Biochemist: The target is an acyl carrier protein from Eubacteriales: MVFEKLREIISENMGIDKEDIKLDTSFEDLGLDSLDLVELVMNVEEAFGIEIAEGEGFKTVKDVVDYIEGLGR

The starting design is a 94-residue minibinder: SDEDEEKINEIIREIRDLLREVIQLLREVDKRDDDEGKEILEDALDILDELHDKNEELKDIVDELGDEAGREMVEFFKRRYDILLKAVEKRASR

Structure prediction before any mutation:
Amino acid sequence: MVFEKLREIISENMGIDKEDIKLDTSFEDLGLDSLDLVELVMNVEEAFGIEIAEGEGFKTVKDVVDYIEGLGR
Amino acid sequence: SDEDEEKINEIIREIRDLLREVIQLLREVDKRDDDEGKEILEDALDILDELHDKNEELKDIVDELGDEAGREMVEFFKRRYDILLKAVEKRASR
Repeated sequence: MVFEKLREIISENMGIDKEDIKLDTSFEDLGLDSLDLVELVMNVEEAFGIEIAEGEGFKTVKDVVDYIEGLGR
Repeated sequence: SDEDEEKINEIIREIRDLLREVIQLLREVDKRDDDEGKEILEDALDILDELHDKNEELKDIVDELGDEAGREMVEFFKRRYDILLKAVEKRASR
């Protein structure tokens, strides 16, 4: 599922415990800044085999899941 | 045409590689406790200059072709460039 794969990516790349990563978790609460989000988006692109042309406005994990699922993936 | 699409994809790949390199340099700066970080930041600025040039090349191609999806990619890379440039400036000022 998109959420489980995204949670793995966040956990591995940011060193955050998977149990702290939920759909309603905000990236700000995880301590991620704009640089972290750029890096995360690039890792997501590689993992899902997609090109993300819209990265602004991602506040929560759910926002990214919704974006990926909205691409029809 | 196939040649135009291949060139666009090549430039996109190059820009993504440059973005990754800058991020890696910024993470190296964050690990350091010395003055060598300034030289690393200067390297990051040089790479950002190259990224900017590549994005302008991409813009020229997609504008000529009327490729709307390509124009969105140019704007996406411009926003990432701006974020990374600010990240470099923040580290240079500490």

Where do they meet?

Structural biologist: Helices 1 and 3 of the binder cover a helical stretch of the target and a neighboring loop. There the target offers hydrophobic Leu35, Val38 and Met42 amid acidic Asp36, Glu39, Glu45, Glu46, Glu51 and Glu56. All structures and effects on binding here are computed, not measured.

Biochemist: Take a mutant of the binder with arginine 16, leucine 19 and isoleucine 23 all changed to methionine.

Structural biologist: Arg16 forms a salt bridge with the target's Glu45, while Leu19 rests on Met42 and Ile23 on Glu39. Predicted affinity falls sharply, and no reliable complex emerges. Flexible methionines may fit less well than branched side chains, but no single change can be blamed.

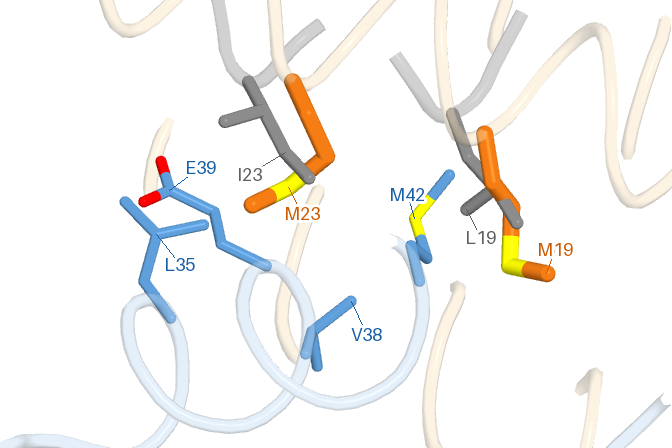
Isoleucine 23 and leucine 19 to methionine near Leu35, Val38, Glu39 and Met42, with old side chains gray, new ones orange and target residues blue. Throughout, dashed lines are the polar contacts of just the one model drawn; the text counts only contacts that most of the models share.

Biochemist: What about leucine 26 to tryptophan with methionine 73 to phenylalanine?

Structural biologist: Leu26 lies against the target's Leu35, and Met73 against Glu51. The pair is predicted to be harmful, and the binder's placement becomes uncertain. The rings may be too bulky.

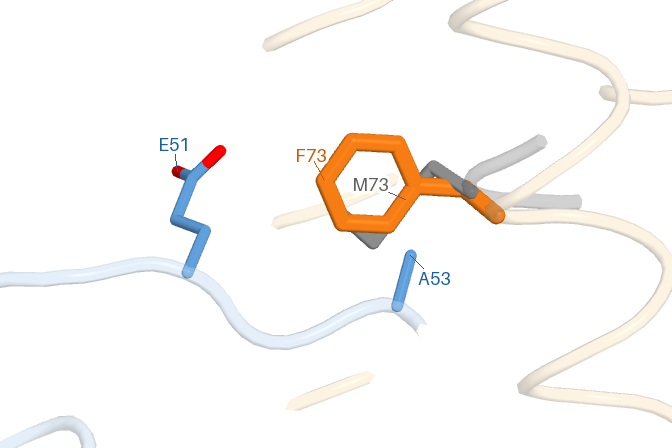
Methionine 73 to phenylalanine beside the target's Glu51 and Ala53.

Biochemist: Isoleucine 23 to leucine, leucine 26 to tyrosine and phenylalanine 76 to tyrosine?

Structural biologist: The originals touch the target's Glu39, Leu35, and Ile52 and Ala53, respectively. This is predicted to diminish binding. Yet those contacts persist, Leu23 also reaches Leu35, and Tyr76 hydrogen-bonds to Glu45 and the Ile52 backbone. The contacts don't explain the loss.

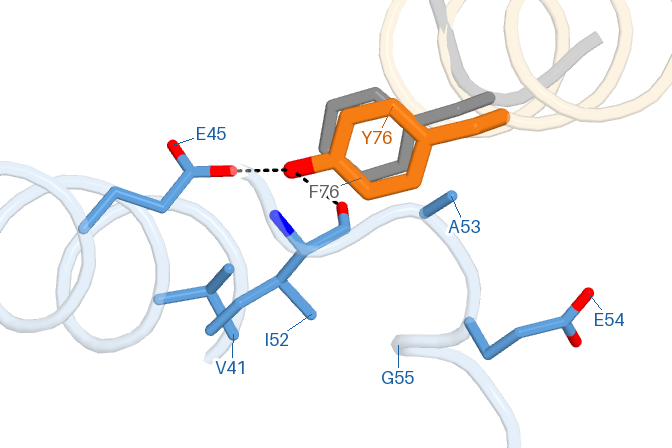
Phenylalanine 76 to tyrosine among the target's Glu45, Ile52 and Ala53.

Biochemist: Arginine 16 to tyrosine, isoleucine 23 to valine and isoleucine 83 to methionine?

Structural biologist: Arg16 pairs with the target's Glu45, Ile23 meets Glu39, and Ile83 covers Ser34 and Val38. Predicted affinity falls. Without a dependable structure, I can only suggest that the shorter valine loosens the packing.

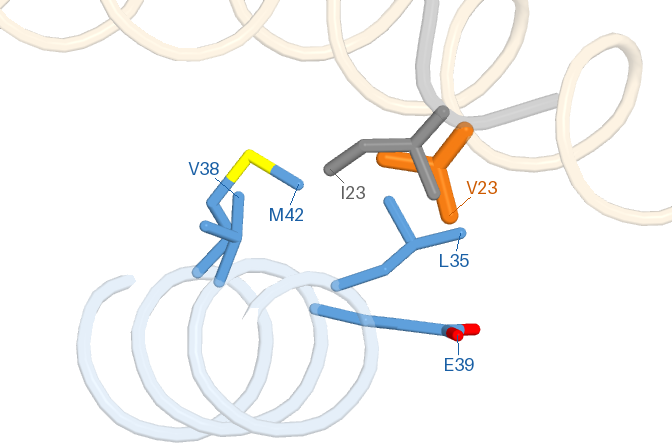
Isoleucine 23 to valine near the target's Leu35, Val38, Glu39 and Met42.

Biochemist: Suppose isoleucine 23 to valine comes with leucine 19 to isoleucine and arginine 27 to asparagine.

Structural biologist: Ile23 and Leu19 contact the target's Glu39 and Met42. Arg27 lies along Leu35 and forms salt bridges with Asp36 and Glu39. The mutant is predicted to be harmful, with no clear docking arrangement. Short, neutral asparagine cannot replace those bridges, which may contribute.

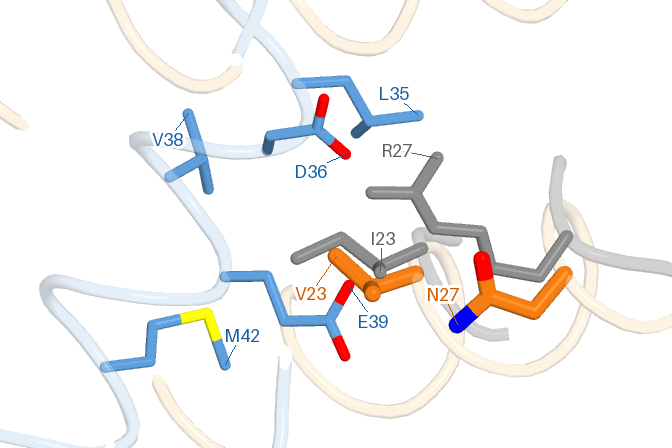
Isoleucine 23 to valine and arginine 27 to asparagine near the target's Leu35, Asp36 and Glu39.

Biochemist: How about methionine 73 to lysine and arginine 79 to tyrosine?

Structural biologist: Met73 leans on the target's Glu51, and Arg79 bridges to Glu56. Predicted affinity rises, so this becomes the baseline. Lys73 keeps the packing and adds a salt bridge with Glu51. Tyr79 gives up its bridge and lies against Glu54, while Phe76 leaves Ile52. Either the new charge pair or the ring's packing could be responsible.

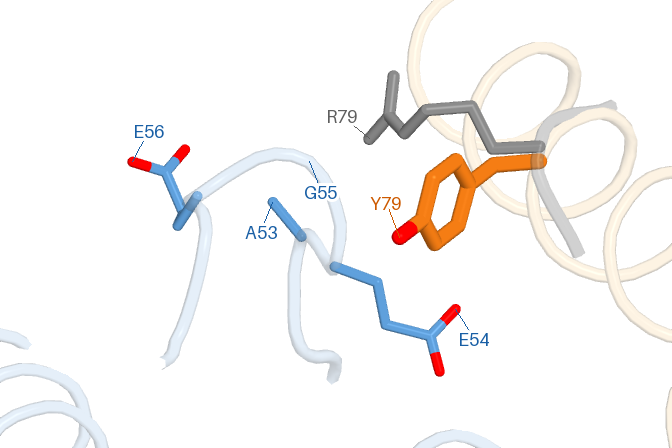
Arginine 79 to tyrosine beside the target's Ala53, Glu54, Gly55 and Glu56.

Biochemist: From there, leucine 19 to valine, tyrosine 79 to lysine and isoleucine 83 to glutamate?

Structural biologist: Those residues touch the target's Met42, Glu54, and Ser34 and Val38, respectively. The combination is predicted to diminish binding. Val19 still meets Met42 and Lys79 bridges to Glu54, but Glu83 only grazes Val38. The binder's Lys73 and Arg80 lose their bridges to Glu51 and Glu45, and its Glu72 comes close to the like-charged Glu51. Extra negative charge probably suits this acidic surface poorly.

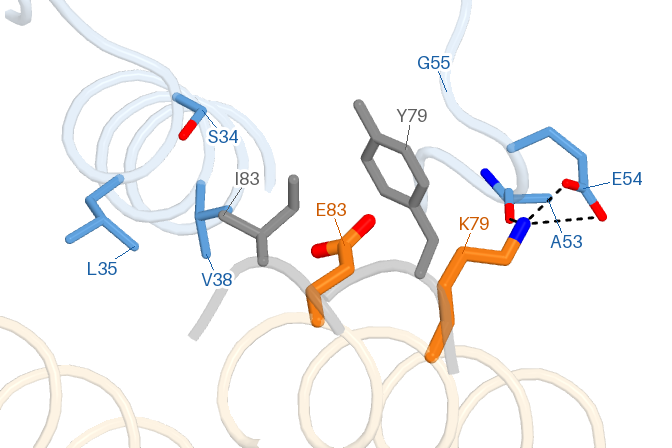
Isoleucine 83 to glutamate and tyrosine 79 to lysine, with the target's Ser34, Val38 and Glu54.

Biochemist: Arginine 20 to tyrosine, arginine 27 to alanine and leucine 84 to methionine?

Structural biologist: Arg20 hydrogen-bonds to the target's Asn43 and pairs with Glu46. Arg27 holds Leu35, Asp36 and Glu39, and Leu84 just brushes Leu35. Predicted affinity falls steeply, leaving no trustworthy complex. Stripping Arg27 of both its charge and its reach is a plausible cause, though not an isolated one.

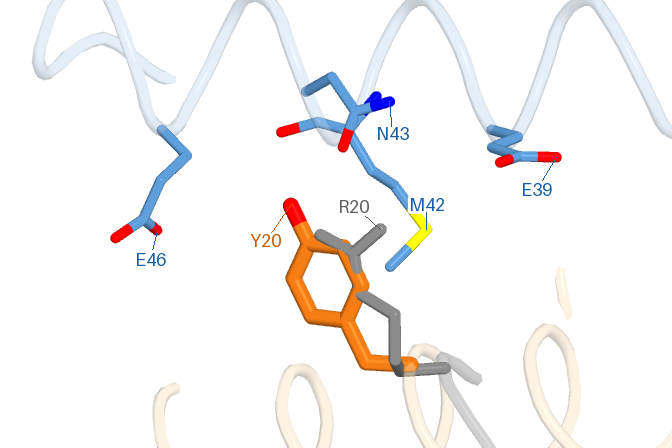
Arginine 20 to tyrosine near the target's Glu39, Met42, Asn43 and Glu46.

Biochemist: Arginine 16 to asparagine with isoleucine 83 to leucine?

Structural biologist: Arg16 bridges to the target's Glu45, and Ile83 sits on Ser34 and Val38. This is predicted to be harmless but no real help, so the baseline stays. Asn16 makes only slight contact with Met42. Leu83 keeps the old contacts, reaches Leu37 and makes a backbone hydrogen bond with Ser34. Either the lost bridge is dispensable or the added packing offsets it.

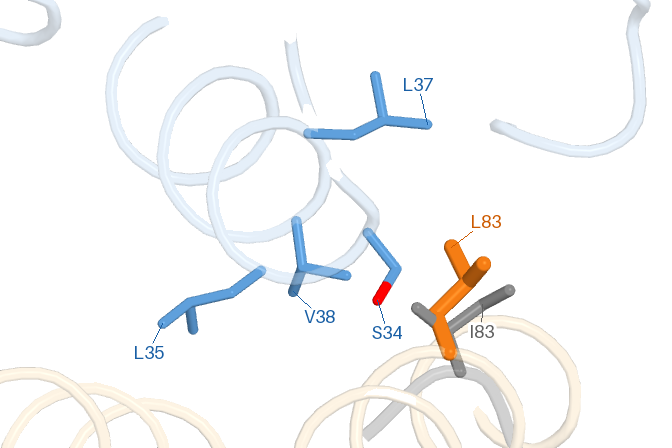
Isoleucine 83 to leucine beside the target's Ser34, Leu35, Leu37 and Val38.

Biochemist: Phenylalanine 77 to tyrosine, serine 93 to alanine and arginine 94 to glutamine?

Structural biologist: None of the three touches the target consistently. Together they are predicted to boost binding, and they join the baseline. Tyr77 skims the target's Glu51, while the other two stay clear. The binder's Arg16 now rests on Met42, and Arg20 hydrogen-bonds to that residue's backbone. The effect may be indirect, through how the helices settle.

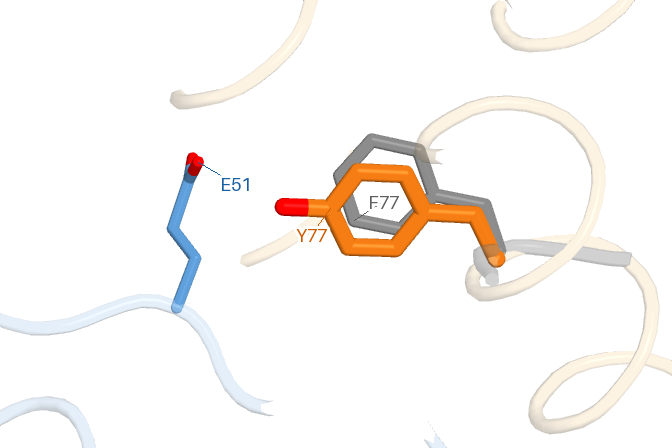
Phenylalanine 77 to tyrosine near the target's Glu51.

Biochemist: Arginine 27 to histidine, lysine 73 to leucine and isoleucine 83 to valine?

Structural biologist: Arg27 engages the target's Leu35, Asp36 and Glu39, Lys73 pairs with Glu51, and Ile83 covers Ser34 and Val38. The set is predicted to be harmful. His27 retains only Glu39, through packing and a hydrogen bond. Leu73 touches Glu51 and Ala53, and Val83 adds Leu35, but the recent contacts with Met42 disappear. The extra packing apparently cannot make up for the missing salt bridges.

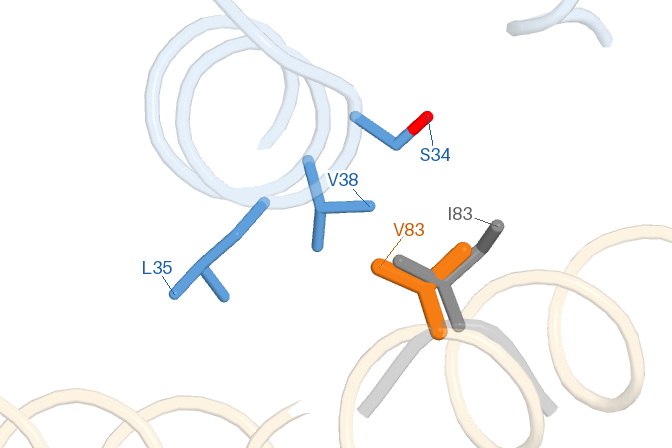
Isoleucine 83 to valine beside the target's Ser34, Leu35 and Val38.

Biochemist: Phenylalanine 76 to histidine and isoleucine 83 to methionine?

Structural biologist: Phe76 rests on the target's Ala53, and Ile83 on Ser34 and Val38. Predicted affinity falls. The replacements keep those partners, but the binder's Arg20 and Arg80 lose hydrogen bonds to the backbones of Met42 and Ile52. A small shift in seating may be the cause.

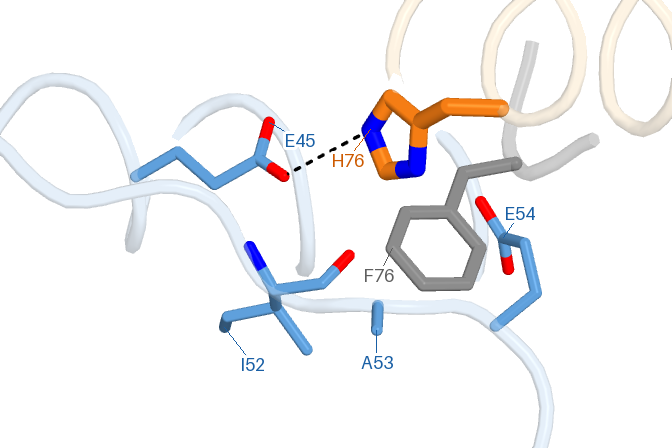
Phenylalanine 76 to histidine near the target's Glu45, Ile52, Ala53 and Glu54.

Biochemist: Isoleucine 23 and arginine 27 both to tryptophan, plus arginine 80 to lysine?

Structural biologist: Ile23 meets the target's Glu39, and Arg27 spans Leu35, Asp36 and Glu39. Arg80 lies on Val38, bridges to Glu45 and Glu54, and hydrogen-bonds to the Ile52 backbone. This is predicted to diminish binding greatly, and the complex is left unresolved. The tryptophans may crowd the interface, and lysine keeps the charge but lacks arginine's broad hydrogen-bonding group.

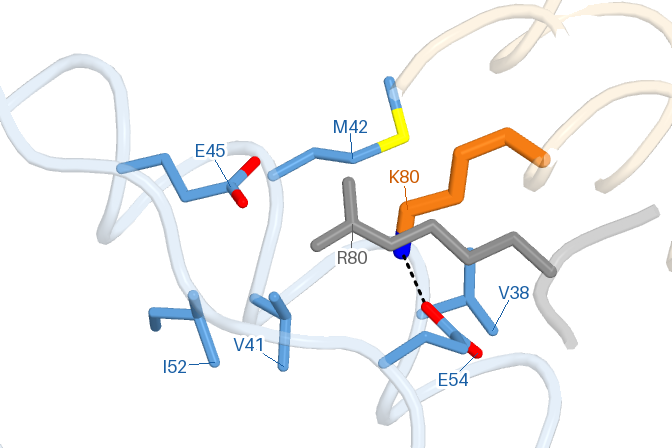
Arginine 80 to lysine among the target's Val38, Glu45, Ile52 and Glu54.

Biochemist: Arginine 20 to tryptophan, phenylalanine 76 to valine and isoleucine 83 to threonine?

Structural biologist: Arg20 contacts the target's Met42, Asn43 and Glu46. Phe76 touches Ala53, and Ile83 touches Ser34 and Val38. Predicted affinity rises, making this the baseline. Trp20 spreads across Glu39, Met42, Asn43 and Glu46, and hydrogen-bonds to Glu46. Val76 and Thr83 keep the old contacts, while the binder's Arg80 gains Met42, Ala87 gains Leu35 and Arg16 leaves Met42. The broad ring and smaller side chains on helix 3 may allow a closer fit, though their shares can't be separated.

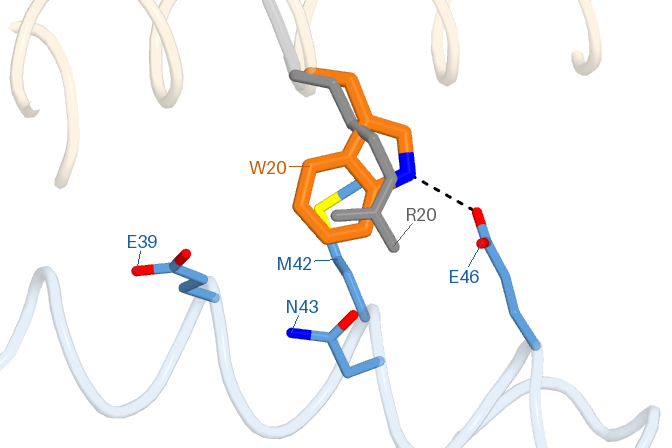
Arginine 20 to tryptophan beside the target's Glu39, Met42, Asn43 and Glu46.

Biochemist: Alanine 69 to glutamine and lysine 73 to leucine?

Structural biologist: Ala69 has no lasting contact, while Lys73 bridges to the target's Glu51. Predicted affinity is essentially unchanged, and the baseline stands. Gln69 stays free, Leu73 moves onto Ala53, and the binder's Arg16 takes over pairing with Glu51. That handover may explain why the lysine can be spared.

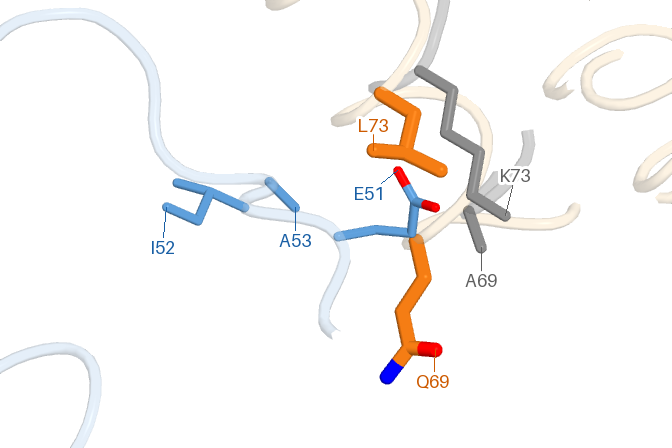
Lysine 73 to leucine and alanine 69 to glutamine, with the target's Glu51, Ile52 and Ala53.

Biochemist: Leucine 26 to glutamine and arginine 80 to methionine?

Structural biologist: Leu26 touches the target's Leu35. Arg80 lies across Val38 and Met42 and pairs with Glu45. The mutant is predicted to be very harmful. Gln26 still meets Leu35, and Met80 sits on Val38 and Val41, but the Glu45 bridge is gone and the binder's Ala87 leaves Leu35. Both the lost charge and a polar group against Leu35 could be costly.

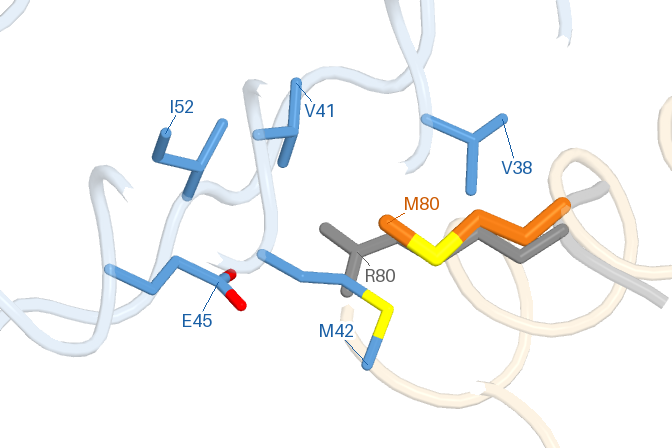
Arginine 80 to methionine among the target's Val38, Val41, Met42 and Glu45.

Biochemist: Which design comes out best overall?

Structural biologist: The one carrying Trp20, Lys73, Val76, Tyr77, Tyr79, Thr83, Ala93 and Gln94. Its interface is modelled with confidence, and its predicted binding is far better than the starting design's. Its sequence is: SDEDEEKINEIIREIRDLLWEVIQLLREVDKRDDDEGKEILEDALDILDELHDKNEELKDIVDELGDEAGREKVEVYKYRYDTLLKAVEKRAAQ

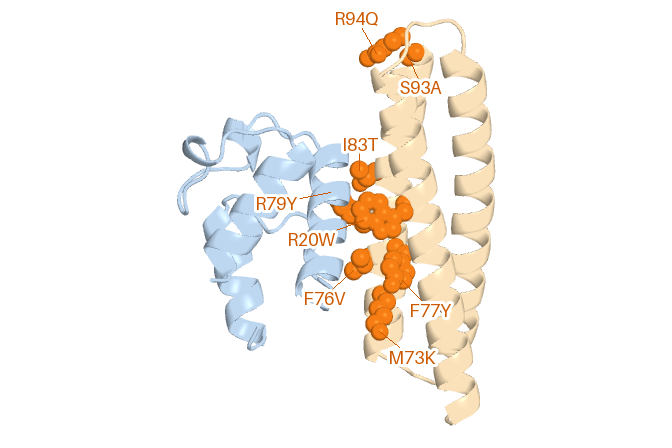
The whole final complex, with the target pale blue, the binder pale orange and side chains that differ from the start as orange spheres.

Biochemist: So what does this target want from a binder?

Structural biologist: The predictions favor hydrophobic packing bordered by positive charge. On the binder's helix 1, they favor Leu19, Ile23 and Leu26 against the target's Met42, Glu39 and Leu35, with Trp20 lying over Met42 and reaching Glu46. On helix 3, compact Val76, Thr83 and Ala87 suit Ala53, Val38 and Leu35, and Tyr79 ends up against Glu56.

Arg27 and Arg80 look especially valuable, each laying its chain on hydrophobic residues and its charge on carboxylates: Asp36 and Glu39 for Arg27, Glu45 for Arg80. The salt bridges from Arg16 and Lys73 seem more negotiable.

The predictions argue against glutamate at binder position 83 and against replacing residues 19, 23, 26, 27 or 80. Every mutant altering one of those five fares worse, although each carries several changes, so the case against any single change remains an inference.